Client: This site poses a mixed problem. Acidic, basic and greasy side chains sit close together on helices and loops, so a binder has to pair charges and bury hydrophobic surface at once. The target is the omega subunit of RNA polymerase from Nautilia profundicola, or possibly one domain of it, and the binder is a nanobody. I number each chain sequentially from its first residue.
Target sequence: MRIEQINARALEKVNYDRYLLSQAIAKRVNELINGAKPLIELPKPNMQLTEIATLEIAEGLVKVKEV
Starting nanobody: QVQLVESGGGLVQAGGSLRLSCAVSGRTLSVVFVGWFRQAPGKEREFVAGIRLLTGRTYVADSAKGRFTISRDNAKNSVYLQMDSLKPEDTALYYCAAMKNGPEDYLRRVDGYDYWGQGTQVTVSS

The predicted pose of the binder on its target:
């Protein structure tokens, strides 16, 4: 699994708005800290929460707030 | 604006093998999951196998488990279905389909897919 491909798809999901992506990742990381379950079976052991959140966004599983 | 084109179908004898290809074009970064479905005459379209393009995680229907293998080549924007030990019951029109958003409970459902190919015929004779 290539991180650059994950990042590219995550950016596509937010219409290439890097600040929106950063906000979406931070929000989802906080949900995971508070006990939310990952929305996808994790492909590796020991993934960091930011990696999980970014992958979930890239897979189109996280709703991103539009302004 | 994603297009899917299947190829590799044909006539094969029982016990034989075929490899189907699905070429994905257009807005390929928007697609996260590709699935293969099949439809025999008089039957509903049913899930065969699928793959998450980012993680490589595969999903295979019970009827195909152990016989069919799905794989991807992200550089070529292509997904392949290797079908081994083919049976007359595998005779069907095979479709590839793609999802923009891949929630786990929709991966095997026809209504979860946003784009569809035209299909490629597989005929297995005894």
């Amino acid at each position: 699994m290539r991180i650059e491909q994950i990042n590219a798809r995550a950016l596509e999901k937010v219409n290439y708005d890097r600040y929106l992506l950063s906000q979406a990742i931070a929000k989802r990381v906080n949900e995971l800290i508070n006990g939310a379950k990952p929305l996808i079976e994790l492909p590796k052991p020991n993934m960091q929460l930011t990696e999980i959140a970014t992958l979930e966004i890239a897979e189109g599983l996280v709703k991103v707030k539009e302004v | 604006q994603v297009q899917l084109v299947e190829s590799g179908g044909g006539l094969v004898q029982a016990g034989g093998s075929l490899r189907l290809s699905c070429a994905v074009s257009g807005r390929t970064l928007s697609v996260v999951f590709v699935g293969w479905f099949r439809q025999a005459p008089g039957k509903e379209r049913e899930f065969v196998a699928g793959i998450r393009l980012l993680t490589g995680r595969t999903y295979v229907a019970d009827s195909a488990k152990g016989r069919f293998t799905i794989s991807r080549d992200n550089a070529k924007n292509s997904v392949y279905l290797q079908m081994d030990s083919l049976k007359p019951e595998d005779t069907a029109l095979y479709y590839c389909a793609a999802m923009k958003n891949g929630p786990e409970d929709y991966l095997r459902r026809v209504d979860g897919y946003d784009y569809w190919g035209q299909g490629t015929q597989v005929t297995v004779s005894s």

Consultant: One caution applies throughout: the structures come from a model and the binding effects from scoring those modelled interfaces, so nothing here is measured.

In the starting model, CDR1 of the binder lies along the target's Arg9, Glu12 and Lys13. Binder Arg27 forms a salt bridge with Glu12, and the backbones of Ser30 and Val31 hydrogen-bond to Lys13 and Arg9. In CDR2, Arg52 and Arg57 pair with the target's Glu59 and Glu41, while Leu54 sits among Ile6, Arg9, Leu55 and Ala58. CDR3 runs past Glu59, Gly60 and Leu61.

Client: Take two edits together, L29I in CDR1 and L54I in CDR2. Do they disrupt the binder's association with the target?

Consultant: No, association is predicted to be promoted, and this mutant becomes the baseline. Leu29 lies against the target's Arg9; Ile29 adds a backbone hydrogen bond to Arg9 and contact with Glu12. Ile54 keeps Ile6, Arg9, Ala58 and Glu59, gains Met1, and gives up Gln5 and Leu55. Binder Arg52 also settles against Glu59. The greasy pocket may prefer isoleucine's shape, but the pair does not show which edit matters.

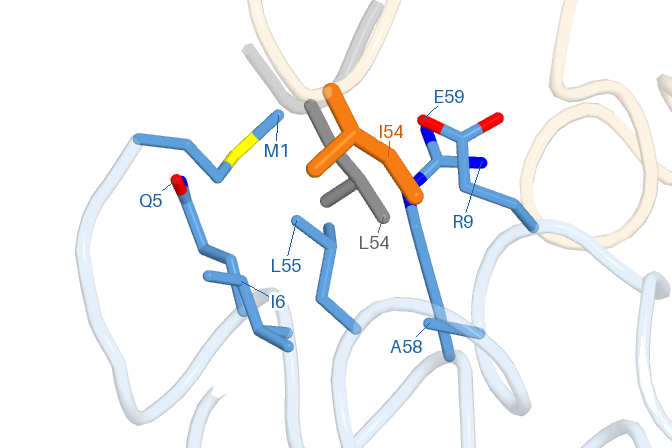
L54I, with the old side chain in gray, the new one in orange and target residues including Met1, Ile6, Arg9 and Ala58 in blue. Here and below, any dashes link polar atoms that lie close in one sampled model; only those that persist from model to model count as bonds in the text.

Client: Next is E104I, in CDR3. I was wondering whether you might tell me if it makes this a weaker binder of the target.

Consultant: Not weaker; stronger, by prediction, so Ile104 joins the baseline. Glu104 has no steady contact with the target, whereas Ile104 rests against the target's Ile40. A likely reason is that a greasy side chain suits a greasy neighbour better than an acid does, especially with the target's Glu41 close by.

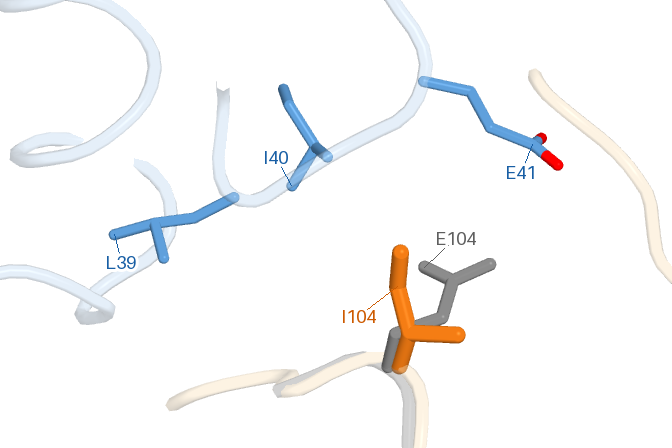
E104I beside target residues Leu39, Ile40 and Glu41.

Client: Now S30N in CDR1 with R52N in CDR2. Do they favour binding or disfavour it?

Consultant: They disfavour it, by a wide predicted margin, and the baseline stays as it was. There, Ser30 offers a backbone hydrogen bond to the target's Lys13, and Arg52 lies along Ile40 and Glu59 with a salt bridge to Glu59. The model cannot place either asparagine reliably. Asparagine carries no charge, so losing the pairing with Glu59 is a plausible cause, though the two edits are not separated.

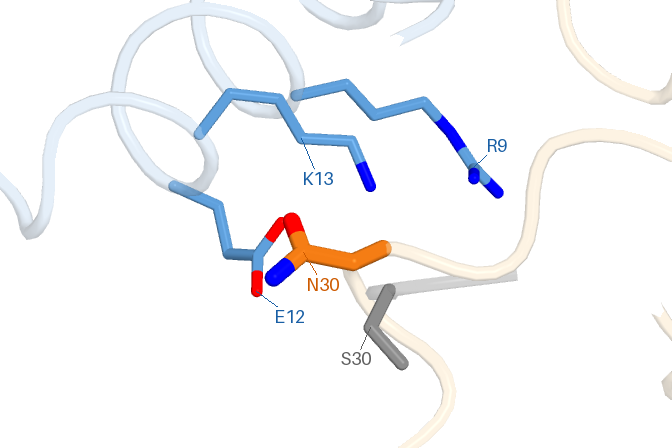
S30N laid onto the earlier design's pose, near target residues Arg9, Glu12 and Lys13.

Client: Does Y106R, in CDR3, disrupt the binder's association with the target?

Consultant: No, association is predicted to be promoted, and Arg106 is carried forward. The contacts do not say why: neither Tyr106 nor Arg106 steadily touches the target. The gain is best taken as an unexplained prediction.

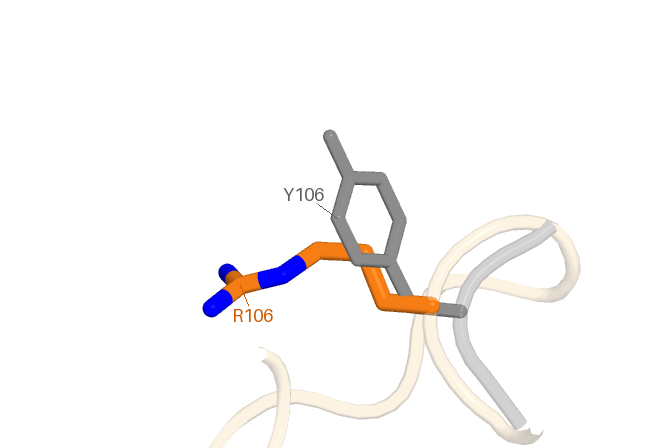
Y106R, with no target residue close enough to be drawn.

Client: What about G102N, also in CDR3? Does that change make this a weaker binder of the target?

Consultant: Yes, a much weaker binder by prediction, so Gly102 stays. Gly102 shares a backbone-to-backbone hydrogen bond with the target's Glu59, and Asn102 keeps it. What disappears is nearby: binder Arg52 no longer lies against Glu59, nor Pro103 against Leu61. Glycine has no side chain, so the added bulk probably disturbs a close fit.

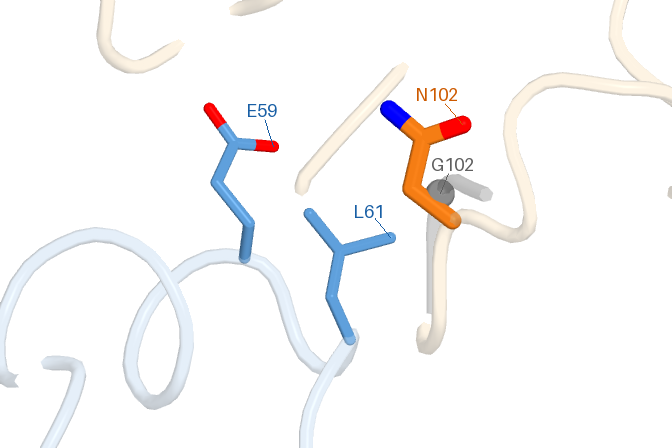
G102N near target residues Glu59 and Leu61.

Client: Then G102L, a greasy side chain at the same place. Does it favour binding or disfavour it?

Consultant: It disfavours it, again strongly in the predictions, and the baseline is unchanged. Leu102 keeps the backbone hydrogen bond to the target's Glu59 and even adds side-chain contact there. Yet the same two neighbours, Arg52 and Pro103, lose their contacts with Glu59 and Leu61. Since a polar and a greasy side chain fare alike, size looks like the more probable problem.

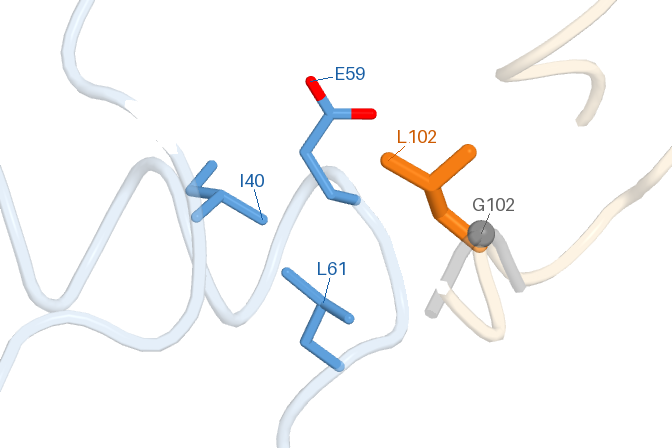
G102L near target residues Ile40, Glu59 and Leu61.

Client: Does R52D, in CDR2, disrupt the binder's association with the target?

Consultant: Yes, association is predicted to be badly disrupted, and Arg52 is retained. In the baseline it pairs with the target's Glu59 and lies over Ile40. Asp52 cannot be placed with confidence, but its charge is the wrong sign: an acid facing Glu59 should repel where arginine attracts. This edit stands alone, so the loss belongs to position 52.

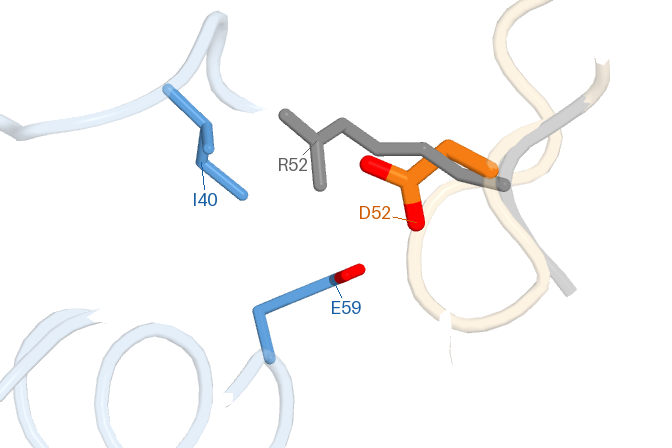
R52D laid onto the earlier design's pose, near target residues Ile40 and Glu59.

Client: Suppose both I54L and I104E are made, restoring the original residues at those positions. Is the result a weaker binder of the target?

Consultant: Yes, far weaker as modelled, so both isoleucines stay. Leu54 holds the target's Ile6 and Arg9 and regains Gln5, but loses Met1, Ala58 and Glu59. Glu104 only grazes Leu39, Ile40 and Glu41, where Ile104 rests firmly on Ile40. An acid near Glu41 is a poor match, but this mutant cannot divide the loss between the two edits.

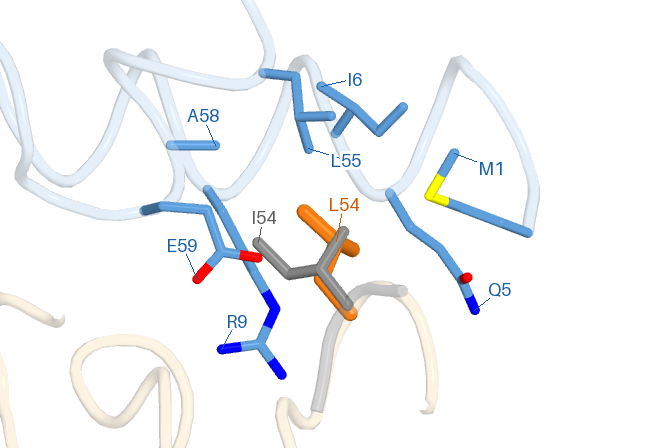
I54L near target residues Met1, Ile6, Arg9, Ala58 and Glu59.

Client: Does N101Q, in CDR3, favour binding or disfavour it?

Consultant: It favours it, according to the predictions, and Gln101 enters the baseline. Both Asn101 and Gln101 lie against the target's Gly60, so the listed contacts hardly differ. Glutamine keeps the same amide group on a longer side chain, and that extra reach may help.

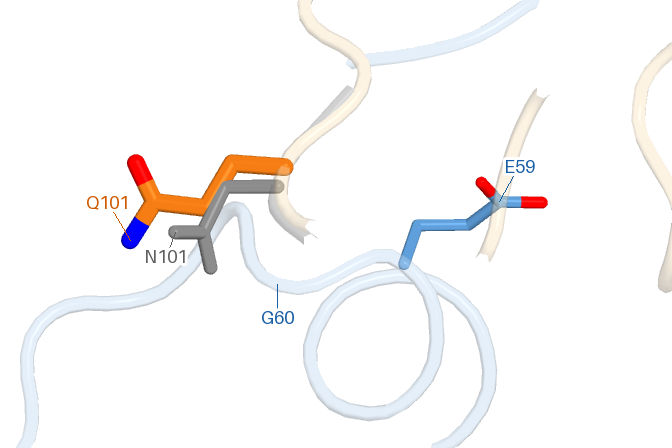
N101Q near target residues Glu59 and Gly60.

Client: Now I54L by itself. Does it disrupt the binder's association with the target?

Consultant: Yes, association is predicted to be greatly disrupted, and Ile54 stays. In this baseline it touches Met1, Ile6, Arg9, Leu55, Ala58 and Glu59 of the target; Leu54 keeps only Ile6 and Arg9, plus Gln5. The charged contacts shift too. Binder Arg57 loses its salt bridge with Glu41, while Arg52 and Tyr59 take up contacts with that same acid. Leucine is as greasy and as large as isoleucine, so side-chain shape is the likely difference.

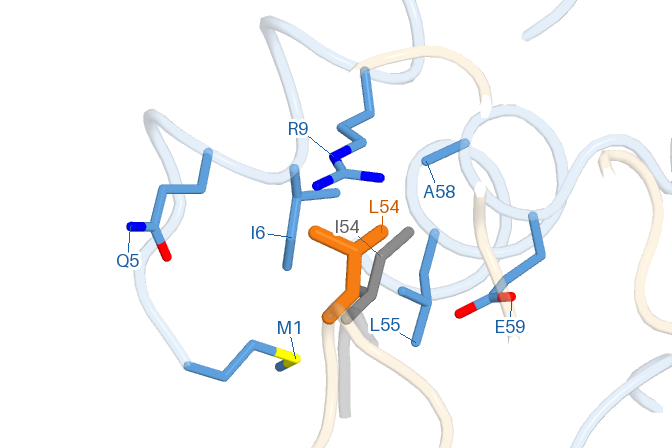
I54L, made alone, near target residues Met1, Gln5, Ile6, Arg9, Leu55, Ala58 and Glu59.

Client: And I54V, which keeps the branching but trims the side chain? Is that a weaker binder of the target?

Consultant: Yes, much weaker by prediction, so the baseline holds. Val54 touches only Ile6 and Arg9 of the target, and the charged contacts around Glu41 rearrange just as they do with Leu54. Valine is smaller than isoleucine and probably leaves part of the pocket unfilled. With the leucine result, this suggests that both shape and size count here.

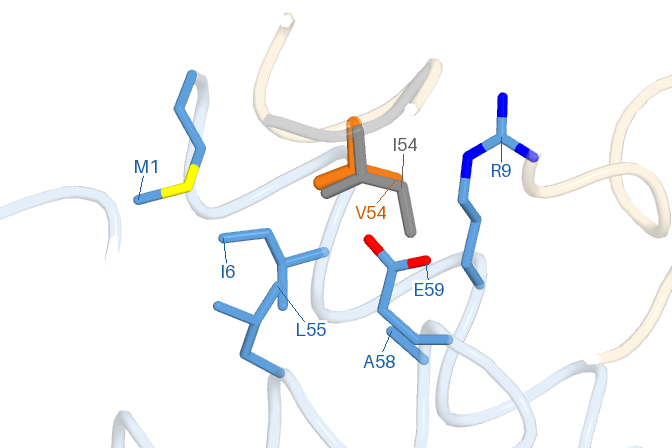
I54V near target residues Met1, Ile6, Arg9, Leu55, Ala58 and Glu59.

Client: Consider three edits at once: S30Y in CDR1, with T55S and R57Y in CDR2. Do they favour binding or disfavour it?

Consultant: They disfavour it, with a large predicted loss, and none is kept. In the baseline, Ser30 gives its backbone hydrogen bond to the target's Lys13, Thr55 nestles against Pro43 and Leu55, and Arg57 pairs with Glu41. None of the three replacements can be positioned dependably. Tyrosine cannot supply arginine's positive charge opposite Glu41, which may contribute, but the blame cannot be apportioned.

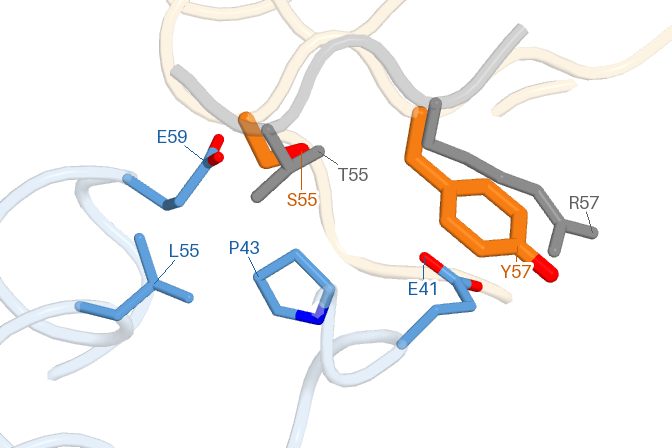
T55S and R57Y near target residues Glu41, Pro43, Leu55 and Glu59.

Client: Does L53R, in CDR2, disrupt the binder's association with the target?

Consultant: Yes, association is predicted to be severely disrupted, and Leu53 remains. That is surprising from the contacts, because Leu53 makes only slight contact with the target's Met1. Arg53 has no trustworthy placement, so the model gives no clear reason for the loss.

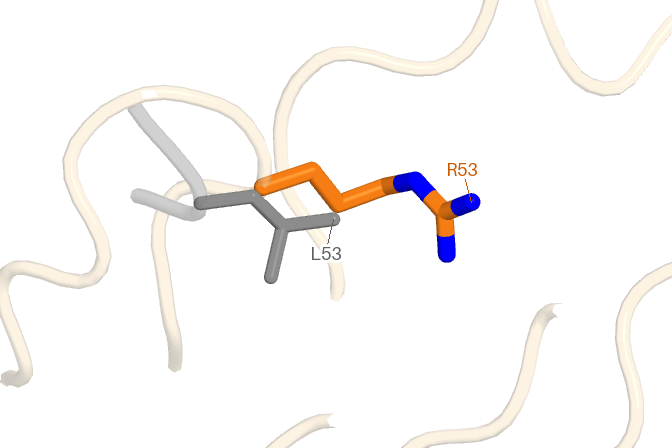
L53R, with no target residue close enough to be drawn.

Client: Next, L53V in CDR2 together with P103F and I104M in CDR3. Does this combination make a weaker binder of the target?

Consultant: Not weaker; stronger, as predicted, and all three edits move into the baseline. Val53 brushes Met1 and Arg9 of the target, where Leu53 reached only Met1. Phe103 stays against Leu61, as Pro103 did. Met104 gives up Ile40 for a light touch on Leu39. Elsewhere, the side chain of Gln101 gains a hydrogen bond to the backbone of Gly60. Phenylalanine's larger greasy surface may suit Leu61, but the gain belongs to the set.

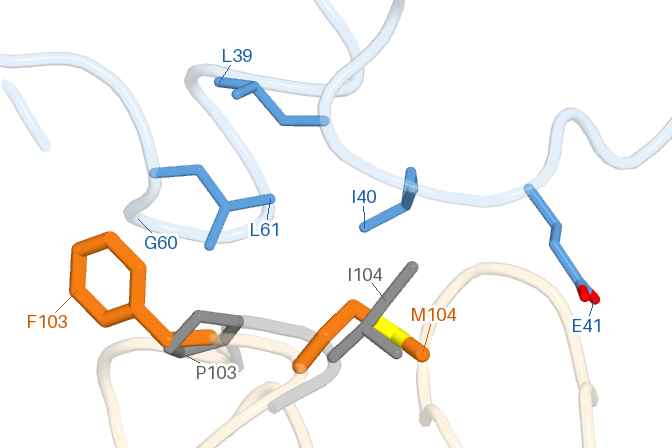
P103F and I104M near target residues Leu39, Ile40, Glu41, Gly60 and Leu61.

Client: Back to position 102, with G102R. Does it favour binding or disfavour it?

Consultant: It disfavours it, heavily in the predictions, so glycine stays. The baseline's backbone-to-backbone hydrogen bond with the target's Glu59 cannot be confirmed in the mutant, because Arg102 is not placed reliably. Even a positive charge near an acid does not rescue the position, which again fits a lack of room for a side chain.

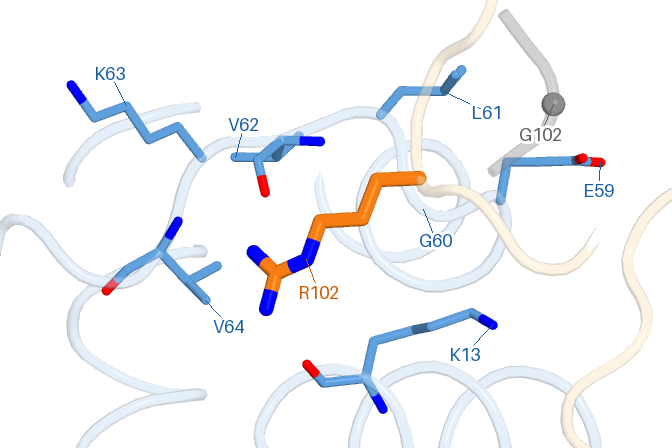
G102R laid onto the earlier design's pose, near target residues including Glu59, Gly60 and Leu61.

Client: What of S30I in CDR1 with Q101V in CDR3? Do they disrupt the binder's association with the target?

Consultant: Yes, association is predicted to be strongly disrupted, and the baseline stands. Ile30 lies against the target's Glu12 instead of making Ser30's backbone hydrogen bond to Lys13. Val101 only skims Glu59, Gly60 and Leu61, and the hydrogen bond from Gln101 to Gly60 is gone. Lys100 of the binder also loses its backbone hydrogen bond to Lys13. Valine's side chain cannot hydrogen-bond, a likely part of the loss, though the edits are not separated.

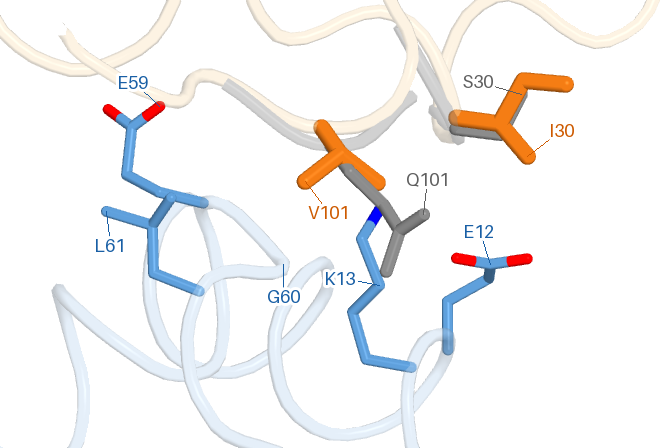
S30I and Q101V near target residues Glu12, Lys13, Glu59, Gly60 and Leu61.

Client: Which design stands as the overall best, then?

Consultant: The baseline from the L53V, P103F and I104M mutant. It also carries L29I, L54I, N101Q and Y106R, and is predicted to bind far better than the starting nanobody.
Best design: QVQLVESGGGLVQAGGSLRLSCAVSGRTISVVFVGWFRQAPGKEREFVAGIRVITGRTYVADSAKGRFTISRDNAKNSVYLQMDSLKPEDTALYYCAAMKQGFMDRLRRVDGYDYWGQGTQVTVSS

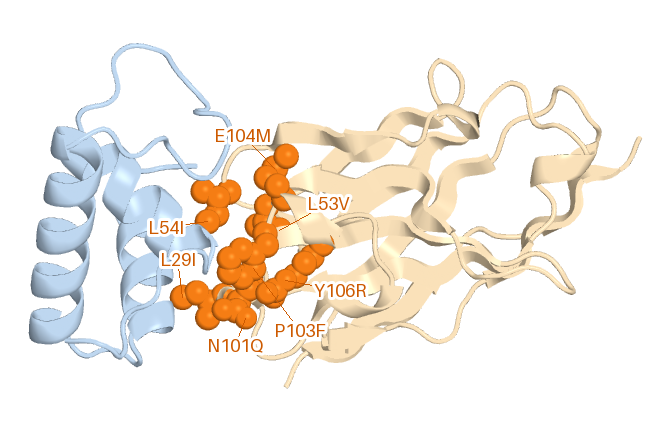
The whole complex, with the target in pale blue, the binder in pale orange and the side chains that differ from the start as orange spheres.

Client: What does this target want from a binder?

Consultant: The predictions favour a greasy anchor framed by positive charges. At position 54, isoleucine fills the pocket around the target's Ile6, Arg9 and Ala58; leucine and valine each fall well short when tried alone. At 52, keep arginine for Glu59, and avoid aspartate above all. Arginine at 57 suits Glu41, though its only replacement came with other edits. Arg27, never varied, pairs with Glu12.

Position 102 should remain glycine: asparagine, leucine and arginine all lose heavily. At 101, a long amide side chain is favoured beside Gly60, while valine is doubtful, having been tried only alongside S30I. At 104, a greasy residue is preferred to glutamate; isoleucine improves on it alone, but methionine's own share is unknown. Phenylalanine at 103 and valine at 53 also come from that winning set, while arginine at 53 is best avoided.

Serine at 30 and threonine at 55 are the safer choices, although their replacements were never tested singly. Isoleucine at 29 arrived with L54I, so its value is unproven. Arginine at 106 is favoured for reasons the contacts do not reveal.